Scientist: The surface this minibinder covers combines a helix, strands and loops, with basic side chains beside a hydrophobic patch. It belongs to the N-terminal region of a Streptomyces bifunctional DNA primase/polymerase.

The target sequence is: MTQHHPFAVNPREDWLASSSRLPGKAHDHWYRQGRPALLPTGVIFDAVRMPAVLVHAAVGSAEPDSVAGELSKILKGPVIAETGWYYALVPPRTTETWRSPLAVVRGRGAWLTVPRVDHTKPRHSGCHWSVPVEQVGKLCDPAGAAELLQVGRERLEDSER

The 68-residue starting binder is: SKEEERLELIDYLIDAYAEVVAAGNPEKKDLLHFILTFLAKNPDATSELIGKTIDEILEYARKVKKAQ

The two are predicted to dock like this:
């Protein structure tokens, strides 16, 4: 066979897919089917499932580019957005140290819908990267995520006065 | 083996998830996510679900979710 075999064309996607027992299935969903992949949490990342209302309150905006810019500065790692939720990809075993009541952390035994790395627009699919994967292995700061949520709660309470 | 059956079921459900996302059915998407998480905590449920259709598995998921 004389064709070049397409190996890992994008190292960031290979990194994400390495969470899966069958990484080829994730690549197939992304490229052959044009769909997000379902990846296990608790292997190479956990996910903090943040209510969008808290995130928007903390940032002071619901405009996608403004939110993405602020989340990048605060969390310094990749964030997935979908209707009603932001998912901060954090280190594995964050479930063991997470104390905030404002969000659930998905870890071992749970799953995350992960879009193709270049799906960064709200209209690409049911979910997209609000803050893209910048480099292999770079994850959000869990303490930053907890602080963000607390700020959001406080600002919502202030606006209701 | 039991572990091989569990992994085959998980792979089957992951493929079903991709089809459900494409169809735009949010209830089925949520149920598949639920049952995948449930199986991690309840591995004995594998024997209840091996060989069943996706619709049968979703109905099982609805019943289990309602009972919680």
């Amino acid at each position: 066979m004389t064709q070049h075999h397409p190996f890992a064309v994008n190292p960031r996607e290979d990194w994400l897919a390495s969470s899966s027992r069958l990484p080829g299935k994730a690549h197939d969903h992304w490229y052959r089917q044009g769909r997000p992949a379902l990846l296990p949490t608790g292997v190479i990342f956990d996910a903090v499932r943040m209510p969008a209302v808290l995130v928007h309150a903390a940032v002071g905006s619901a405009e996608p580019d403004s939110v993405a810019g602020e989340l990048s500065k605060i969390l310094k790692g990749p964030v997935i957005a979908e209707t009603g939720w932001y998912y901060a990809l954090v280190p594995p075993r964050t479930t063991e140290t997470w104390r905030s009541p404002l969000a659930v952390v998905r870890g071992r035994g749970a799953w995350l819908t992960v879009p193709r790395v270049d799906h960064t627009k709200p209209r690409h699919s049911g979910c997209h990267w609000s803050v893209p994967v910048e480099q292999v292995g770079k994850l959000c700061d869990p303490a930053g995520a907890a602080e963000l949520l607390q700020v959001g709660r406080e600002r919502l309470e202030d606006s209701e006065r | 083996s039991k572990e091989e059956e569990r992994l085959e079921l998980i792979d089957y459900l992951i493929d079903a998830y991709a089809e459900v996302v494409a169809a735009g059915n949010p209830e089925k998407k949520d149920l598949l996510h639920f049952i995948l998480t449930f199986l991690a905590k309840n591995p004995d449920a594998t024997s209840e679900l091996i060989g069943k259709t996706i619709d049968e598995i979703l109905e099982y998921a609805r019943k289990v979710k309602k009972a919680q």

How do they meet?

Colleague: Binder helix 1 runs along target R21, K25, H29, R35 and L38, while helix 2 lies against target G109 and W111. All structures and effects of swaps here are computed predictions, not measurements. Each mutant is compared with the template, meaning the best design so far.

Scientist: How would you characterise the impact of Y17R, A22S and L36K on the bound state?

Colleague: It is predicted to be greatly destabilised, with no reliable placement of the binder. In the template, Y17 touches target L38 and hydrogen-bonds to target T113, A22 meets target R35, and L36 rests on target W111. Putting positive charges against hydrophobic groups on an already basic surface is probably costly, though no single swap can be blamed.

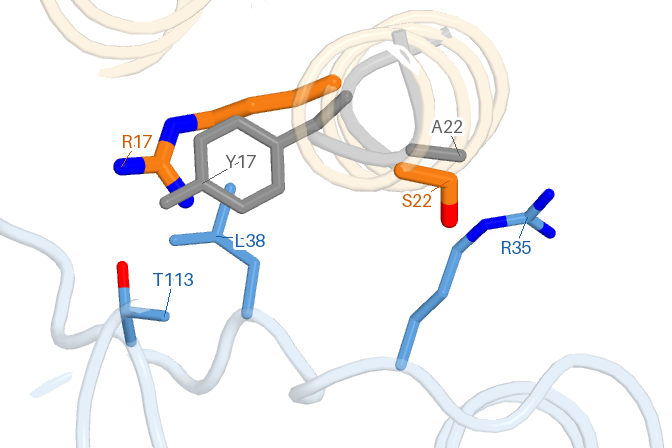
Y17R and A22S laid onto the earlier pose, with old side chains gray, new ones orange, and target R35, L38 and T113 blue. These views use one predicted model apiece and draw its polar contacts as dashes; the text follows the consensus of the predictions, so the two can differ.

Scientist: Give me a call on K41L: keep, cut, or indifferent?

Colleague: Cut; predicted binding worsens sharply, and the binder's position becomes uncertain. K41, on helix 2, has no lasting contact with the target, so the contacts don't explain this loss.

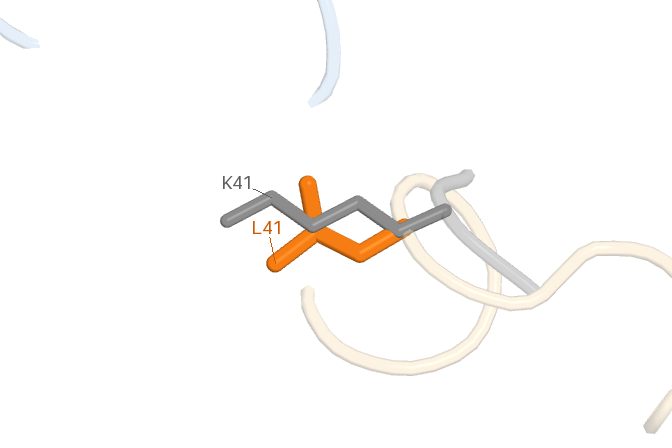
K41L, with no target residue near enough to draw.

Scientist: Describe the change in predicted affinity from A18F, D30E and K41L together.

Colleague: It rises, and this becomes the template. A18 met target H29 and R35; the larger F18 ring also reaches target P36, A37 and L38. L41 now touches target G109, while E30 stays off the interface. Binder E3 gains a salt bridge to target R21, D11 moves its bridge from there to target K25, and L36 gains a backbone hydrogen bond with target W111, although Y17 loses target T113. The ring's wider coverage is a plausible cause, but the gain belongs to the combination.

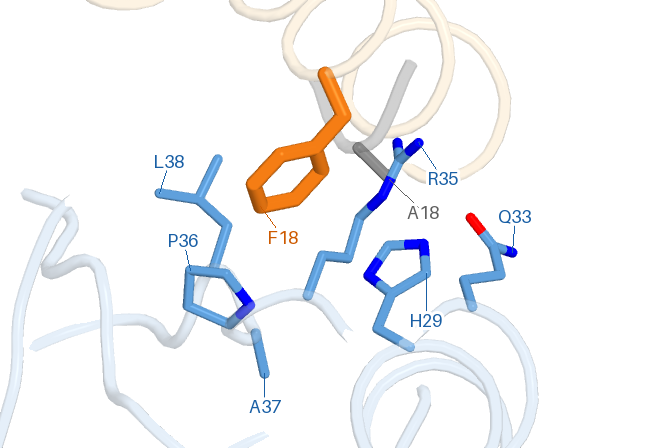
A18F among target H29, Q33, R35, P36, A37 and L38.

Scientist: Does E3Y push affinity up or down?

Colleague: Down, in the prediction. Tyrosine still lies against target R21 but cannot make glutamate's salt bridge. Binder L7 picks up target L22, apparently too little to replace the charge pairing at this end of helix 1.

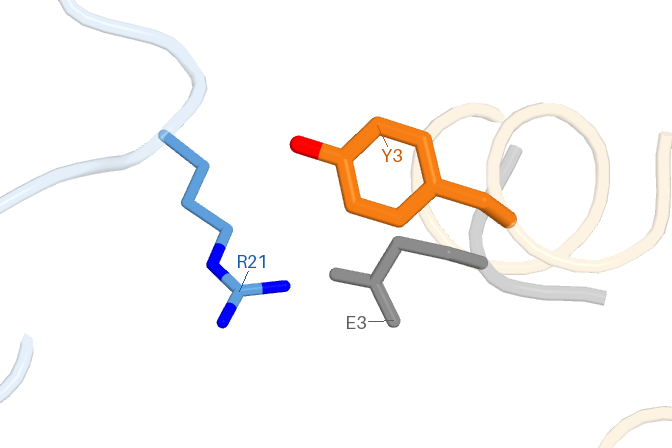
E3Y beside target R21.

Scientist: Would the D15R mutant bind better or worse than the template?

Colleague: Far worse, as modelled, with no dependable bound arrangement. D15, on helix 1, forms a salt bridge with target K25. Arginine reverses the charge, probably turning attraction into repulsion.

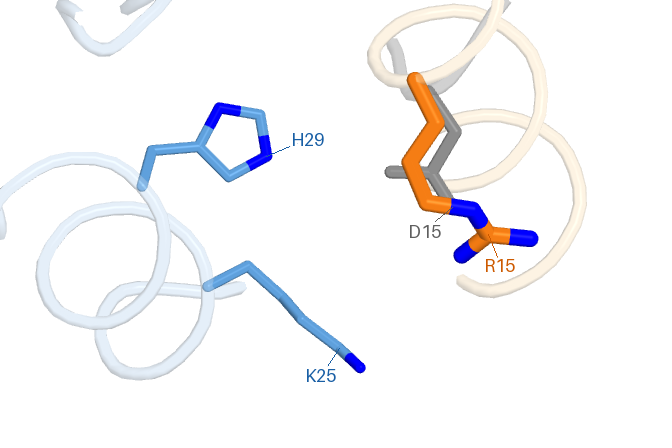
D15R near target K25 and H29.

Scientist: What does F18N do to the bound state?

Colleague: The predicted complex is strongly destabilised and loses its defined geometry. F18 spans target H29 and the stretch from R35 to L38. A small, polar asparagine presumably cannot cover that surface, which suggests the template depends on the ring.

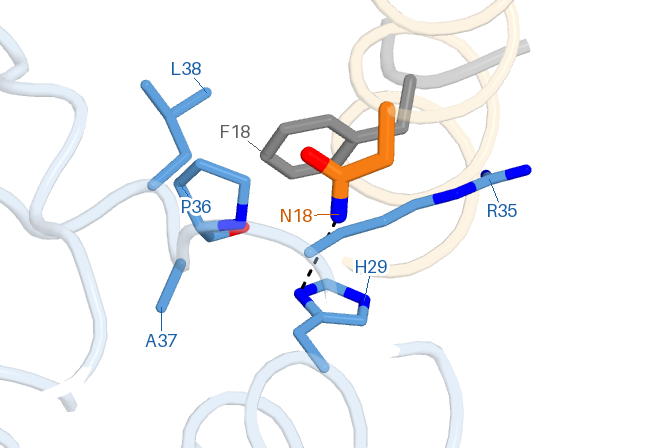
F18N with target H29, R35, P36, A37 and L38.

Scientist: Keep, cut, or indifferent on R6Y?

Colleague: Keep; predicted binding improves, and Y6 joins the template. R6 held a positive charge on helix 1 close to target R21. Tyrosine only grazes that arginine, so relief of repulsion is a likelier explanation than new packing. Binder D15 also gains a hydrogen bond to target H29.

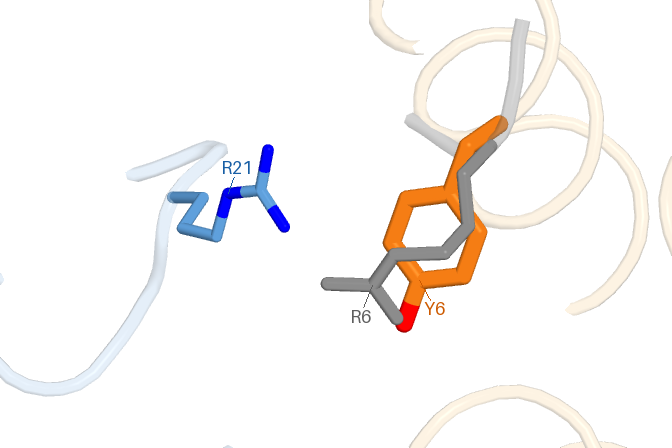
R6Y beside target R21.

Scientist: How does predicted affinity change with E3F, Y17I and H33M?

Colleague: It falls steeply, and the binder has no convincing position. In the template, E3 pairs with target R21, Y17 contacts target L38, and H33 on helix 2 leans on target W111. Losing the salt bridge fits the E3Y result, but the other swaps may add to the damage.

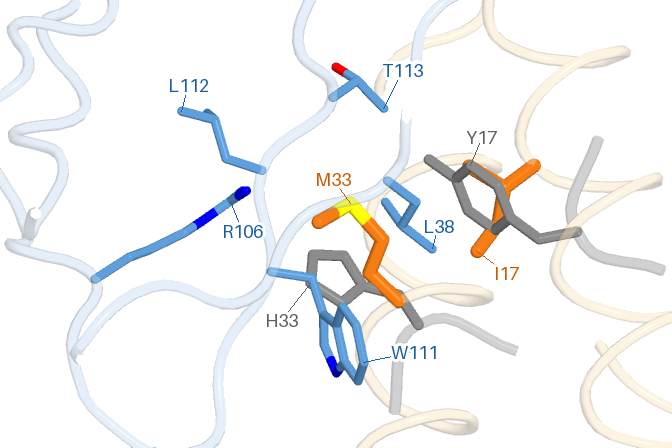
H33M and Y17I with target L38, R106, W111, L112 and T113.

Scientist: I'd welcome your opinion on whether F38K moves affinity up or down.

Colleague: Up, by the prediction, so K38 is carried forward. Neither side chain at this helix 2 position steadily touches the target, and the contacts leave the gain unexplained.

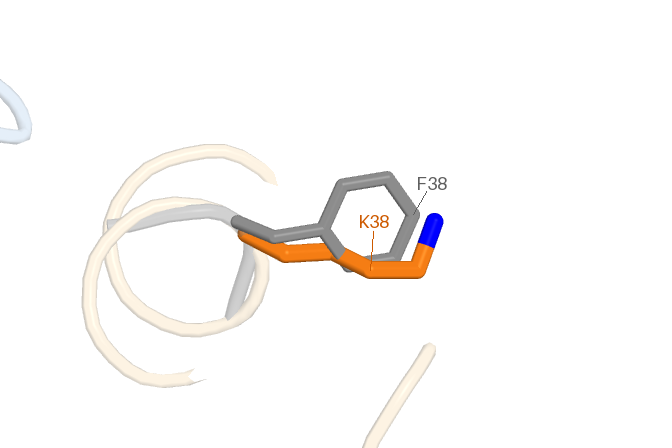
F38K, with no target residue within drawing range.

Scientist: Would I14W bind better or worse than the template?

Colleague: Much worse, computationally, and no clear docking emerges. I14 sits midway along helix 1, against target K25 and L38. Tryptophan is also hydrophobic, but its bulk probably exceeds the space that isoleucine fills.

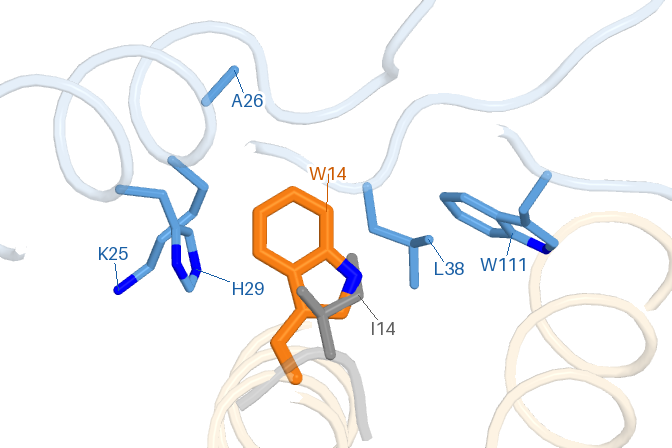
I14W among target K25, A26, H29, L38 and W111.

Scientist: How would you characterise the bound state with E3R, F18M and E19L?

Colleague: Severely destabilised in the prediction, without a trustworthy pose. E3R replaces the acidic partner of target R21 with a like charge. F18M trades a flat ring, whose reach now includes target T113, for a flexible chain. E19 only brushes target R35. Earlier mutants make positions 3 and 18 the likelier culprits, though their shares are unknown.

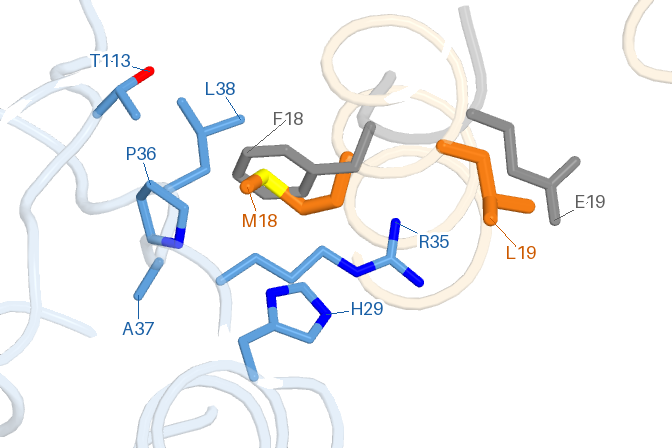
F18M and E19L with target H29, R35, P36, A37, L38 and T113.

Scientist: What's your call on L36F?

Colleague: Cut; predicted binding worsens. Phenylalanine still meets target W111 and adds target L38, but the backbone hydrogen bond with that tryptophan disappears. Binder D15 also loses its hydrogen bond to target H29, and L41 leaves target G109. The larger ring may be nudging the binder out of position.

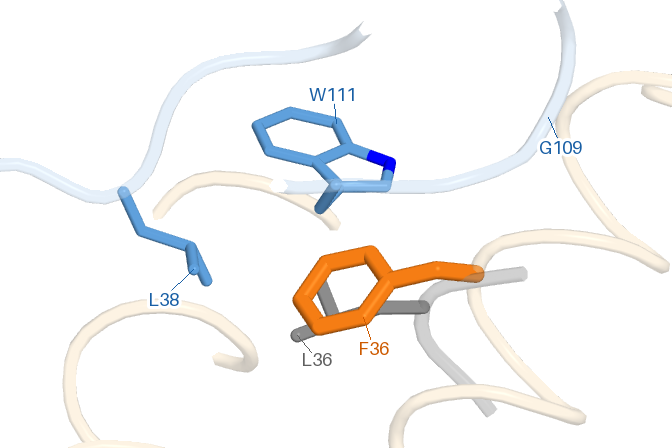
L36F near target L38, G109 and W111.

Scientist: Describe the change in predicted affinity from A22D and H33D.

Colleague: It rises, and both enter the template. A22 had no steady partner in the preceding template, whereas D22 forms a salt bridge with target R35. H33 only skimmed target R106 and W111, and D33 makes no persistent contact. The hydrogen bond from D15 to target H29 goes, as does F18's contact with target P36. Extra acid plausibly suits this basic surface, but neither swap is isolated.

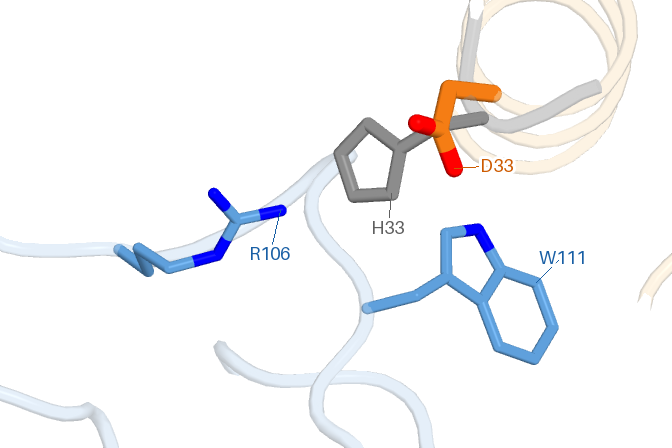
H33D near target R106 and W111.

Scientist: Do D11Q and D15Q push affinity up or down?

Colleague: Far down, as predicted, leaving the binding mode unresolved. Both aspartates form salt bridges with target K25. Glutamine can hydrogen-bond but has no charge, so polarity alone seems insufficient around this lysine.

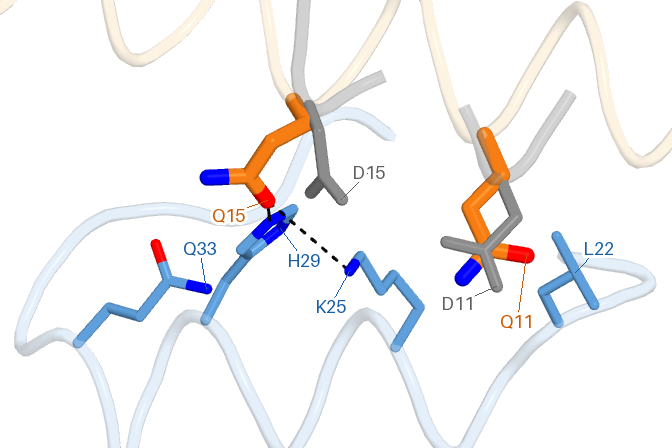
D11Q and D15Q with target L22, K25, H29 and Q33.

Scientist: Would a mutant with L7Q, D11Q and L36E bind better or worse?

Colleague: It is expected to bind far worse, and it finds no reliable orientation. In the template, L7 lies against target R21 and L22, D11 pairs with target K25, and L36 covers target W111. The swaps remove hydrophobic side chains from both helices and neutralise an acid; any of these could hurt.

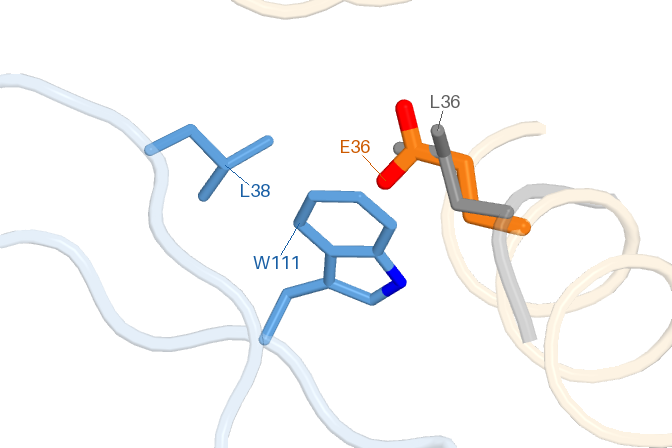
L36E laid onto the earlier pose, beside target L38 and W111.

Scientist: What is the impact of A40T on the bound state?

Colleague: The modelled bound state is stabilised, and T40 is kept. Threonine preserves alanine's contact with target G109 and adds a hydrogen bond to target W111. A small side chain with a hydroxyl seems to suit this spot on helix 2, even though Y6 leaves target R21 and L36 loses its backbone hydrogen bond with target W111.

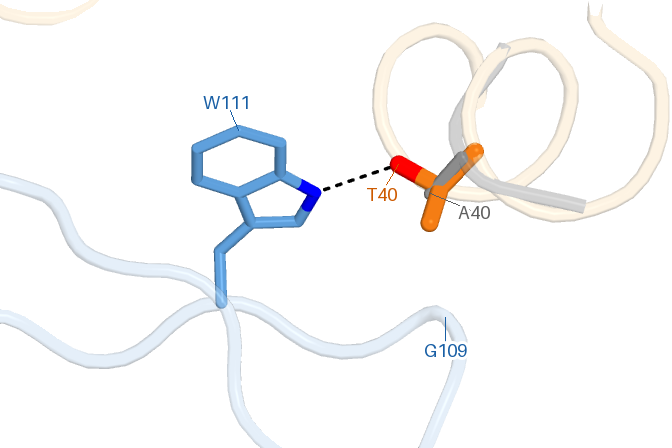
A40T beside target G109 and W111.

Scientist: Keep, cut, or indifferent on Y12F, Y17F and I35A?

Colleague: Indifferent; predicted binding is about flat, so the template stays. F17 contacts target L38 as tyrosine does, and binder positions 12 and 35 have no steady target partner before or after. D33 gains a salt bridge to target R106, without a net benefit.

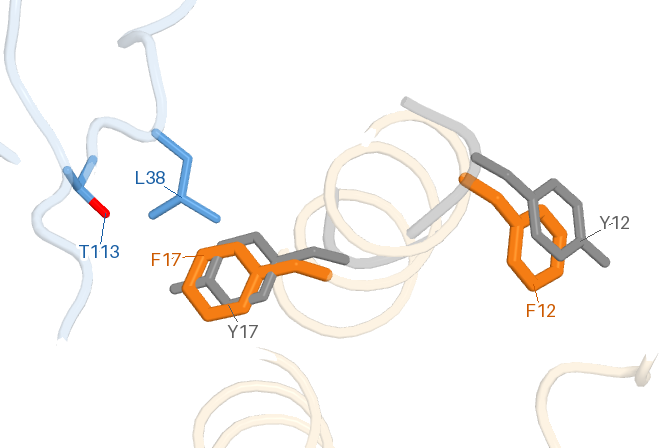
Y17F and Y12F with target L38 and T113.

Scientist: How does predicted affinity respond to Y17F with E59A?

Colleague: It holds roughly steady, and neither is adopted. The ring again meets target L38, D33 again pairs with target R106, and position 59 on helix 4 stays off the interface. Y17's hydroxyl looks dispensable, consistent with the earlier loss of its hydrogen bond to target T113.

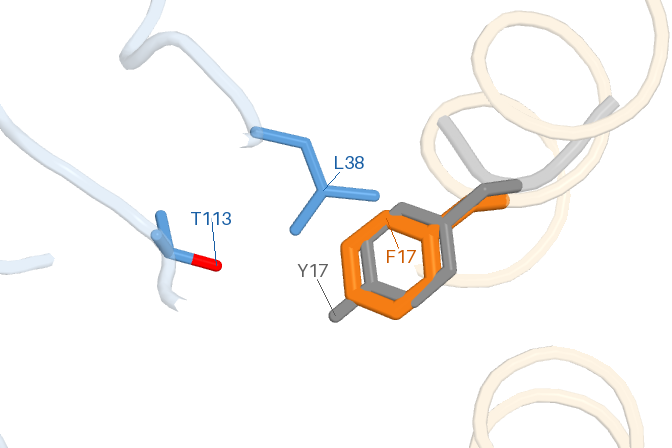
Y17F near target L38 and T113.

Scientist: In your opinion, does Y12F alone push affinity up or down?

Colleague: Neither direction, the prediction suggests, and Y12 remains. Neither ring at this helix 1 position holds a contact with the target, which may be why removing the hydroxyl matters little.

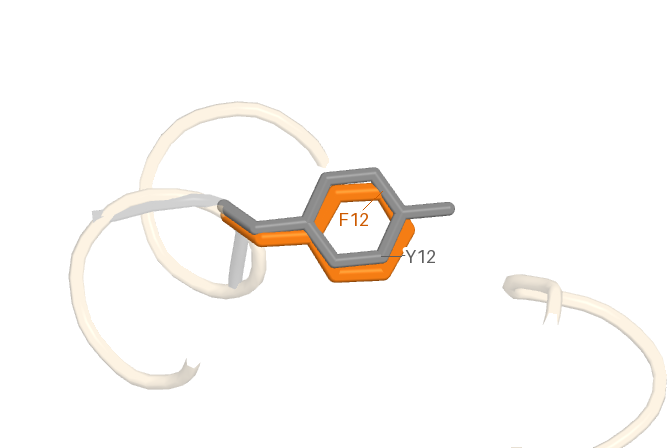
Y12F, with no target residue close enough to show.

Scientist: Which design comes out best overall?

Colleague: The one carrying R6Y, A18F, A22D, D30E, H33D, F38K, A40T and K41L. Its interface is confidently modelled, and it is predicted to bind far better than the start.

Its sequence is: SKEEEYLELIDYLIDAYFEVVDAGNPEKKELLDFILTKLTLNPDATSELIGKTIDEILEYARKVKKAQ

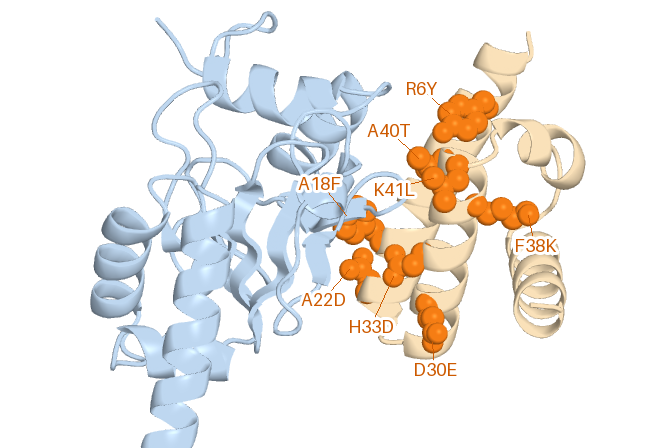
The final complex, with the target pale blue, the binder pale orange, and side chains that differ from the start as orange spheres.

Scientist: So what does this target want from a binder?

Colleague: The predictions favor acids along helix 1 facing the target's basic residues: E3 for target R21, D11 and D15 for target K25, and D22 for target R35. Between them, they favor well-fitted hydrophobic side chains. L7 meets target R21, I10 meets target L22 and W111, and I14 meets target K25 and L38. Tyrosine or phenylalanine serves at 17 against target L38, while F18 spans target H29, R35 and L38.

On helix 2, they favor leucine at 36 against target W111, and a small hydrogen-bonding threonine at 40 beside it. T37 hydrogen-bonds to the backbone of target G109, and L41 rests on target R108 and G109, though that leucine is accepted only in combination with other swaps.

They disfavor positive charge near target R21 or K25, removal of the acids that pair with those residues, extra bulk at binder positions 14 and 36, and a small polar side chain at 18. Charge at 36 also looks risky, although that evidence comes only from mutants with several swaps.